# Shaping a nanobody against an anti-sigma factor antagonist

The target is an anti-sigma factor antagonist from Bacillota, or possibly one domain of it.

Target sequence: MKHQFKDGTLYFYFYGELDNLTVCNLKQICIDLIDQYQPKTVKLDFEEVSFVDSTGIGFVLARYKQLQKYHGELIICNLSKVNHRIFEMSGIFQLMKEERNGVKL

Starting nanobody: EVQLVESGGGLVQAGGSLRLSCAASGSISSDSVMGWYRQAPGKQRVVVASITSGGITIYSNSVKGRFTISRDNAKNTVYLQMNSLKPEDTAVYYCWLLQSDGRSYWGQGTQVTVSS

Folding the sequences together gives this model.
Amino acid sequence: MKHQFKDGTLYFYFYGELDNLTVCNLKQICIDLIDQYQPKTVKLDFEEVSFVDSTGIGFVLARYKQLQKYHGELIICNLSKVNHRIFEMSGIFQLMKEERNGVKL
Amino acid sequence: EVQLVESGGGLVQAGGSLRLSCAASGSISSDSVMGWYRQAPGKQRVVVASITSGGITIYSNSVKGRFTISRDNAKNTVYLQMNSLKPEDTAVYYCWLLQSDGRSYWGQGTQVTVSS
């Protein structure tokens, strides 16, 4: 996982799988960075993510709830077709927006 | 391997309430996501509400403030408390579950009919 803070936006770039093992390792770092920067916008980039499961969905929802404390916005970026279906079925897009290559969908 | 059984549907007058239950059996992961979809006659199946094992909830705009989703992790059961029901809430309600292996499961559905 890599991150960048620029112009009020905190970017997270995930790689590989977003599952029980990977979420366990990166969860606290993401929590701390959001609390530190208190960003107006967080963008979660999934371009290099091959797999997301219910643990990954739970992680994203938890970050959304964290951002509600700061009135921040969470944006999901660059989902594969397969991962997009998982996000869509969970209902997550009732709460947050998605983008592809910087273009809102 | 996973089976979902819905209950609690029925006929109710507008303004009334119903509580749906869905029990999941089989090997259920501790970090599963559970929820409810509905399908009105002639329409596509759409999300109503979802809930994580940690209690984080999602609601569609059409039900927010009227419906409450909850779950009992020990029983692997999800509930939908439906208040202030409207005729447009008439649909078959489906229980849904997403596992930590990425597989998802559907129940057979329970009919909810709201008369004016």

The target's site is mostly helical. A loop carrying F51, V52 and D53 leads into polar S54 and T55, beside a largely nonpolar surface that includes I57, L61, I86, M89 and L95.

Numbering is sequential along each chain, with no antibody scheme. All structures and binding effects here are computed estimates that experiments would have to confirm.

## Round 1

Q: The binder takes S50→I in CDR2 and S104→G in CDR3. S50 hydrogen-bonds to the backbone of target S90, and S104 grazes target M89. Would this variant outcompete the starting design?

A: No, it is predicted to lose by a wide margin. No reliable binding pose emerges. Losing the hydroxyl at position 50 may matter, but the two replacements cannot be separated.

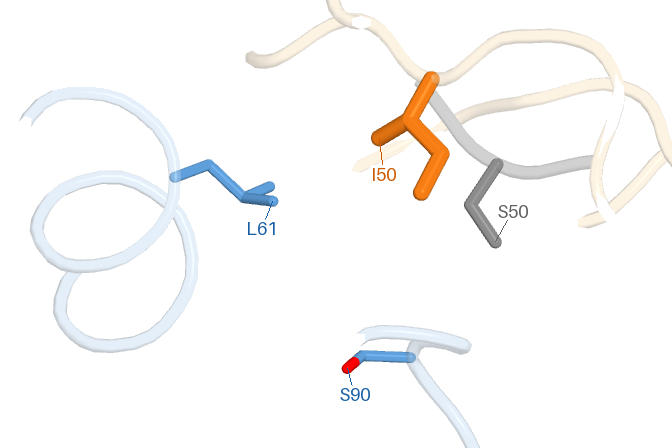
S50→I near target L61 and S90, with the old side chain gray, the new one orange and target residues blue. Only one of the repeated predictions is pictured each time, with dashes for its possible hydrogen bonds; the discussion ignores those that don't recur across predictions.

## Round 2

Q: CDR1 takes S29→L and V33→N. S29 brushes target S54, while V33 rests against target S54 and I57. Is this variant worse at binding than the starting design?

A: Yes, predicted binding is far worse, and the nanobody cannot be placed with confidence. Polar asparagine may suit target I57 poorly, though the leucine could also be responsible.

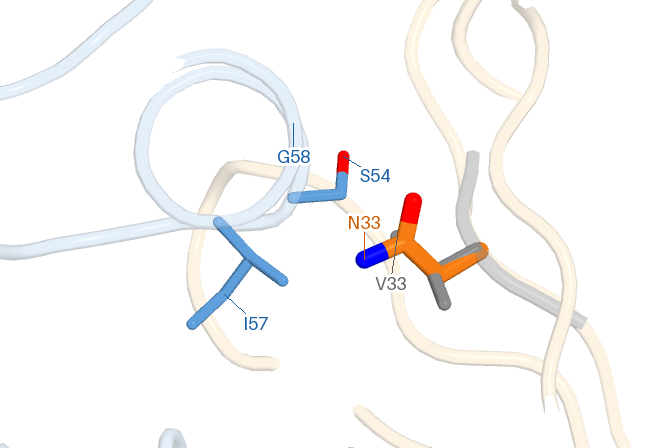
V33→N, overlaid on the earlier pose, with target S54, I57 and G58.

## Round 3

Q: D101→G replaces a CDR3 aspartate that only skims target F51 and D53. How does it fare against the starting design?

A: It is predicted to fare far better and becomes the best design so far. The G101 backbone hydrogen-bonds to target D53, and binder D31 gains a bond to target S54. Binder V33 leaves target I57, and binder Q99 loses its backbone-to-backbone bond with target S54. Glycine probably relieves repulsion between two aspartates and lets the loop approach.

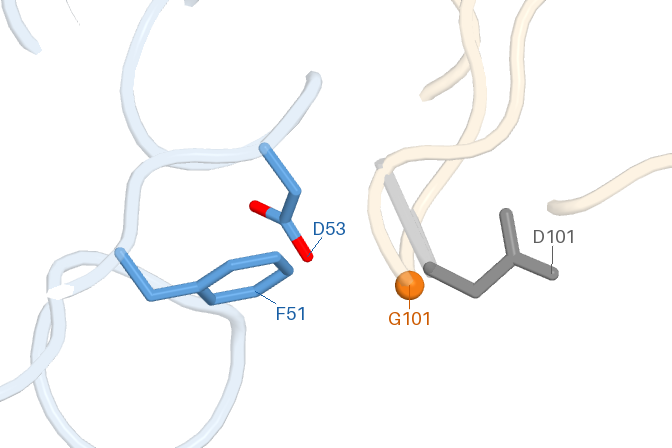
D101→G beside target F51 and D53.

## Round 4

Q: CDR3 takes L98→Y and Q99→S. L98 lies against target S54 and I86, while Q99 now scarcely reaches target D53 and S54. What's the verdict?

A: Favourable: predicted binding improves, and both replacements carry forward. Y98 keeps leucine's contacts, adds target D53 and hydrogen-bonds to the backbone of target V52. The S99 backbone bonds to target S54. Binder V33 regains target I57, while binder D31 loses its added bond. Tyrosine's polar-tipped ring and serine's small size may both contribute.

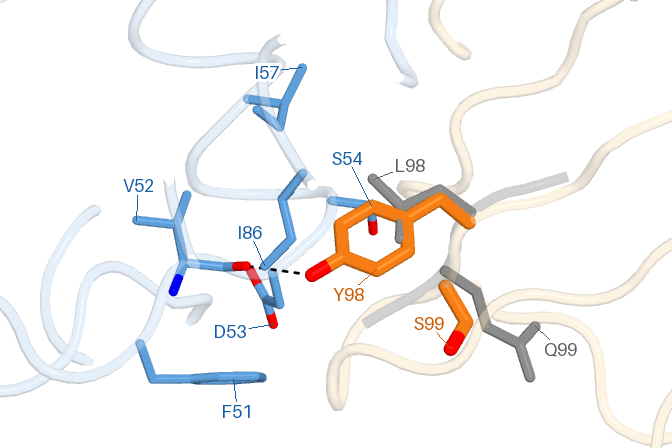
L98→Y and Q99→S with target V52, D53, S54 and I86.

## Round 5

Q: The binder takes D31→K in CDR1 and G101→S. D31 hydrogen-bonds to target S54 and T55, and G101 to target D53. True or false: this pair would favor binding over the best design so far.

A: False; it is expected to disfavor binding. K31 keeps the backbone bond to target S54 but loses target T55, and S101 makes no lasting contact. Either loss could explain the decline.

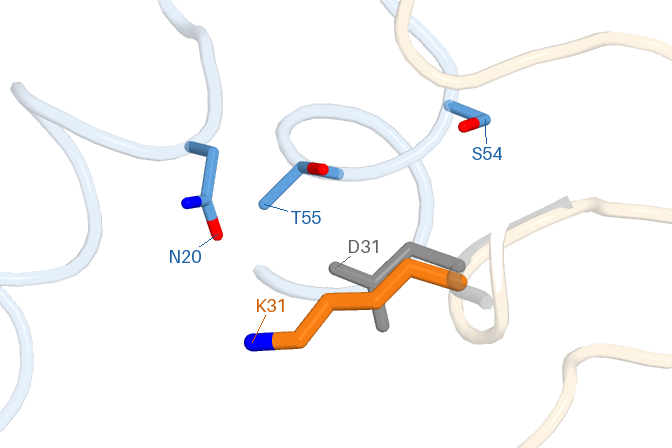
D31→K near target N20, S54 and T55.

## Round 6

Q: S100→R replaces a CDR3 serine whose backbone hydrogen-bonds to target S54. Does it help, hurt or make no difference?

A: It hurts predicted binding severely. R100 forms a salt bridge with target D53, but binder D31 loses its hold on target T55 and ends up near that same negative D53. The rearrangement apparently costs more than the salt bridge returns.

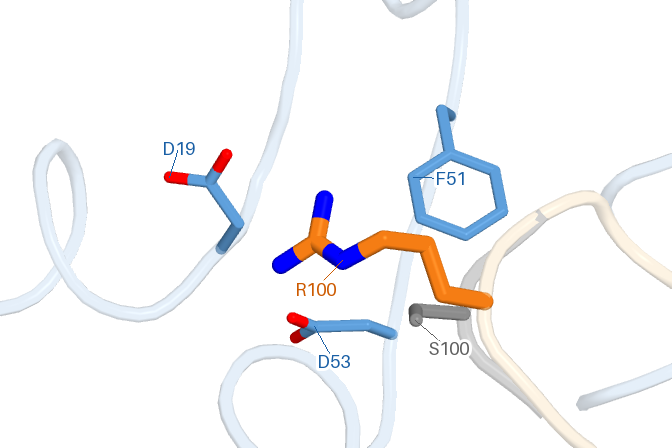
S100→R, with the old binder overlaid on the new pose, near target D19, F51 and D53.

## Round 7

Q: CDR3 takes Y98→H and S104→T. Y98 contacts target V52, D53, S54 and I86, while S104 grazes target M89. Would this variant outcompete the best design so far?

A: No, it is predicted to lose heavily. T104 settles against target M89, but H98 retains only target I86, and binder D31 again approaches the like charge of target D53. Histidine is probably too short to reproduce tyrosine's hydrogen bond.

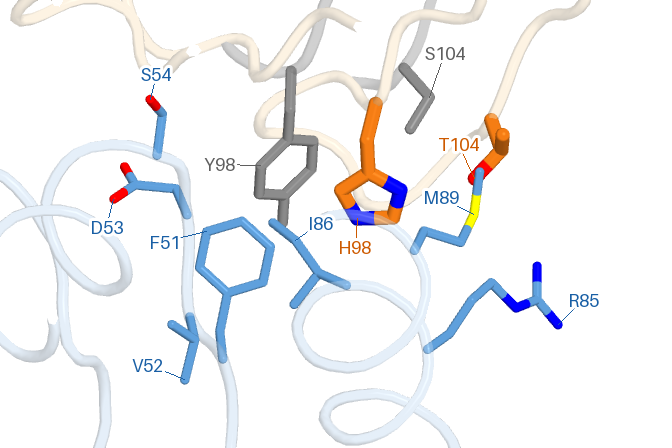
Y98→H and S104→T with target V52, D53, S54, I86 and M89.

## Round 8

Q: CDR2 takes I58→Y and Y59→F. I58 nestles among target L61, G91, Q94 and L95, while Y59 brushes target Q94. Is this variant worse than the best design so far?

A: Yes, its computed binding is much worse. Y58 touches target S90, G91 and L95, giving up L61 and Q94, while F59 stays peripheral. The bulky ring at position 58 may fit less well than isoleucine.

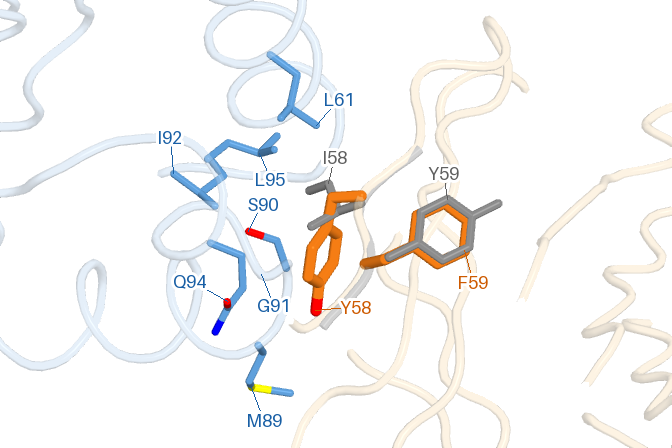
I58→Y and Y59→F among target L61, S90, G91, Q94 and L95.

## Round 9

Q: The binder takes D31→S and, in CDR3, W96→V. D31 bonds to target S54 and T55, and W96 covers target M89 and S90. How does this variant fare?

A: It is predicted to fare far worse, with no dependable pose to inspect. Losing tryptophan's broad surface, aspartate's carboxylate or both could be the cause.

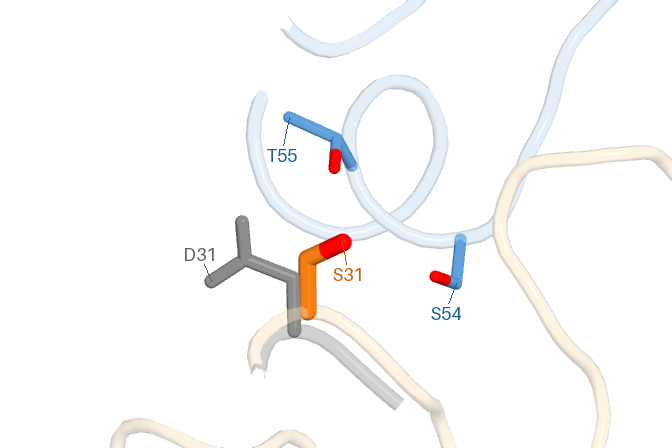
D31→S, overlaid on the earlier pose, with target S54 and T55.

## Round 10

Q: CDR2 takes S50→T and Y59→P. S50 bonds to the backbone of target S90, and Y59 hardly meets target Q94. What's the verdict?

A: Favourable: modelled binding improves, making this the best design so far. T50 keeps the bond and also presses against target S90, plausibly through its extra methyl group. P59 remains marginal, but binder N61 gains a hydrogen bond to target Q94, while binder V47 leaves target G91. Either replacement could be responsible for the gain.

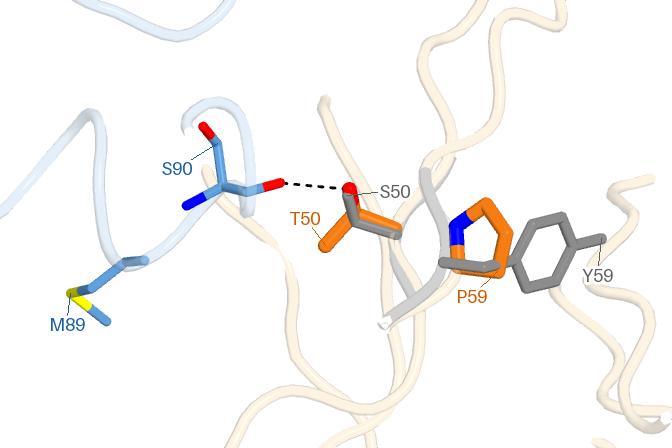
S50→T and Y59→P with target M89 and S90.

## Round 11

Q: I58→H replaces the binder isoleucine lying against target L61, G91, Q94 and L95. True or false: this would favor binding.

A: False; it is predicted to disfavor binding strongly. The nanobody adopts a different pose, with H58 touching target I31 and hydrogen-bonding to target D32 and D35. The original patch seems to prefer an aliphatic side chain to a ring with polar groups.

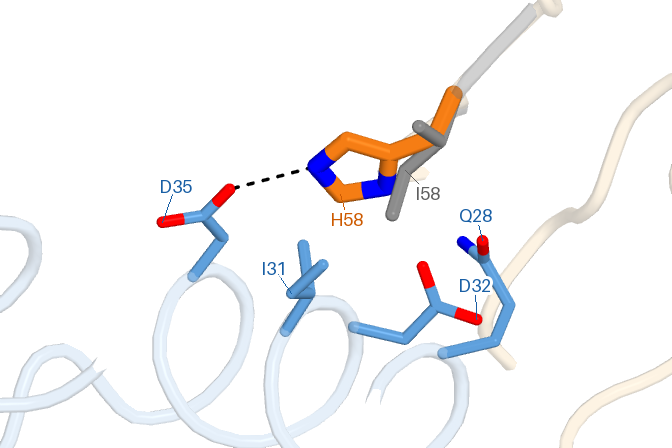
I58→H, with the old binder overlaid on the new pose, near target Q28, I31, D32 and D35.

## Round 12

Q: CDR3 takes S99→T and S100→H. Both serines bond to target S54 through their backbones. Does the pair help, hurt or make no difference?

A: It hurts predicted binding. Both positions keep their bonds, but binder G101 loses its bond to target D53. Larger side chains may nudge the loop out of place.

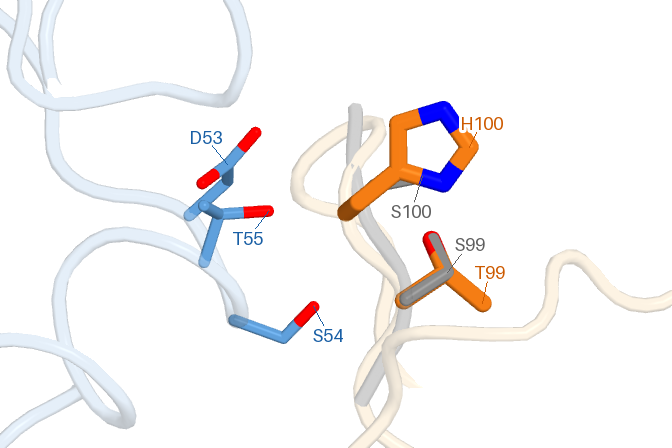
S99→T and S100→H beside target D53, S54 and T55.

## Round 13

Q: G102→L replaces a CDR3 glycine in slight contact with target F51 and D53. Would this variant outcompete the best design so far?

A: No, it is expected to lose. L102 rests against both target residues, yet the bond from binder G101 to target D53 disappears. The added packing probably comes at the expense of loop shape.

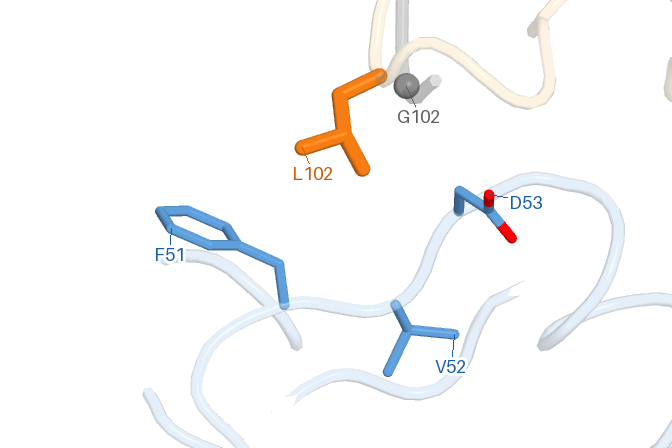
G102→L beside target F51, V52 and D53.

## Round 14

Q: CDR3 takes Y98→H and S99→K. Y98 bonds to target V52 and touches target D53, S54 and I86, while S99 bonds to target S54. Is this variant worse than the best design so far?

A: Yes, it is predicted to be far worse. H98 keeps only target I86, K99 has no stable contact, and binder D31 nears target D53. The resemblance to round 7 points toward histidine, although neither round isolates it.

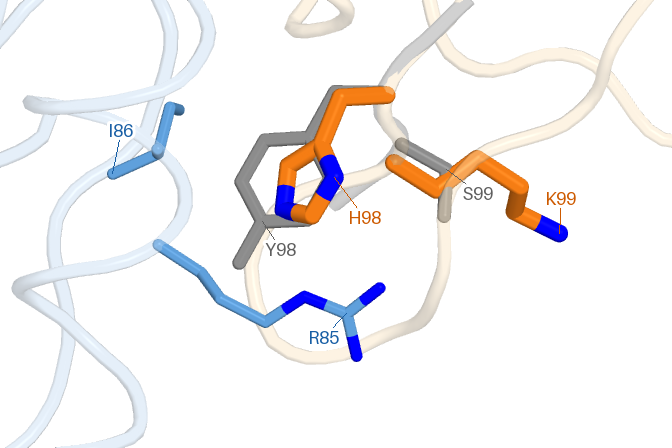
Y98→H and S99→K, with the old binder overlaid on the new pose, near target R85 and I86.

## Round 15

Q: CDR3 takes S100→D and G102→R. The S100 backbone bonds to target S54, and G102 skims target F51 and D53. How does this variant fare?

A: It is predicted to fare worse. D100 keeps the backbone bond, while R102 lies against target F51 and forms a salt bridge with target E17. Binder G101 again loses its bond to target D53, which may outweigh those gains.

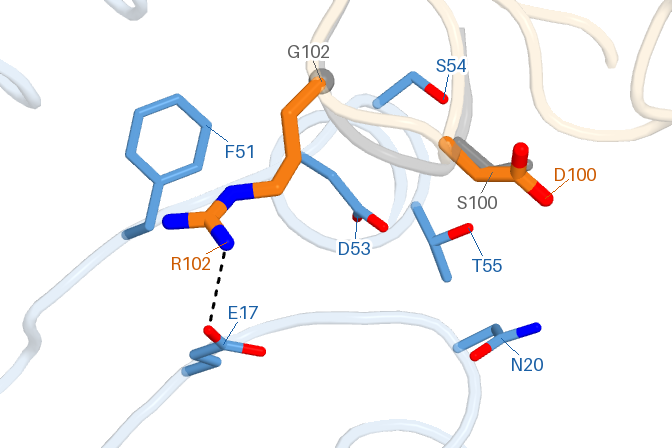
S100→D and G102→R with target E17, F51, D53 and S54.

## Round 16

Q: The binder takes I56→L in CDR2 and S99→F. I56 touches target L61, A62 and K65, and S99 bonds to target S54. What's the verdict?

A: Unfavourable, with much weaker predicted binding. L56 contacts target G58 and L61, F99 finds no steady partner, and binder I58 slips off target Q94. Either leucine's different branching or phenylalanine's bulk could disturb the fit.

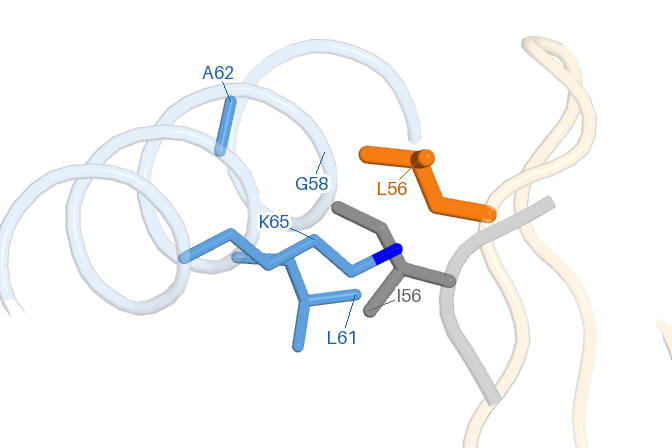
I56→L among target G58, L61, A62 and K65.

## What this target wants

The overall best design comes from round 10. It carries S50→T, Y59→P, L98→Y, Q99→S and D101→G, has a confidently modelled interface and is predicted to bind far better than the start.

Final sequence: EVQLVESGGGLVQAGGSLRLSCAASGSISSDSVMGWYRQAPGKQRVVVATITSGGITIPSNSVKGRFTISRDNAKNTVYLQMNSLKPEDTAVYYCWLYSSGGRSYWGQGTQVTVSS

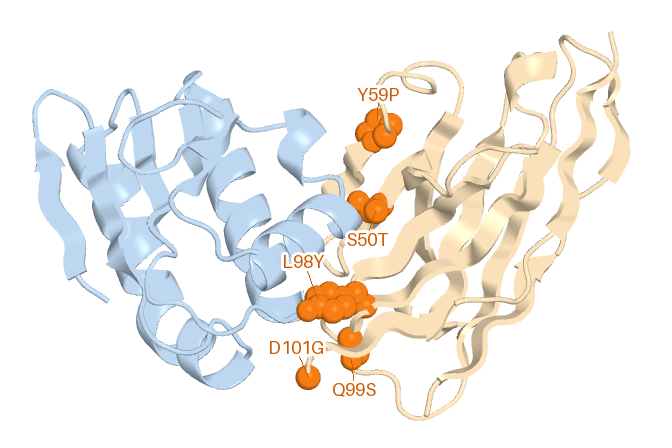
The final complex, with the target pale blue, the binder pale orange and side chains that differ from the start as orange spheres.

Along target V52 to T55, the predictions favor hydrogen bonding from a compact CDR3: tyrosine at binder position 98, small serines at 99 and 100, and glycines at 101 and 102. Binder D31 adds a bond to target T55. Only D101→G shows its benefit in isolation.

Across the target's helices, the predictions favor branched nonpolar side chains at binder positions 33, 56 and 58, with the binder's aromatic Y37, W96 and W106 around target M89. A small hydroxyl-bearing residue at binder position 50 suits the backbone of target S90, and binder N61 reaches target Q94.

The predictions argue against negative charge near target D53, rings at binder position 58 and extra bulk at binder positions 99 to 102, even when that bulk brings new packing or a salt bridge.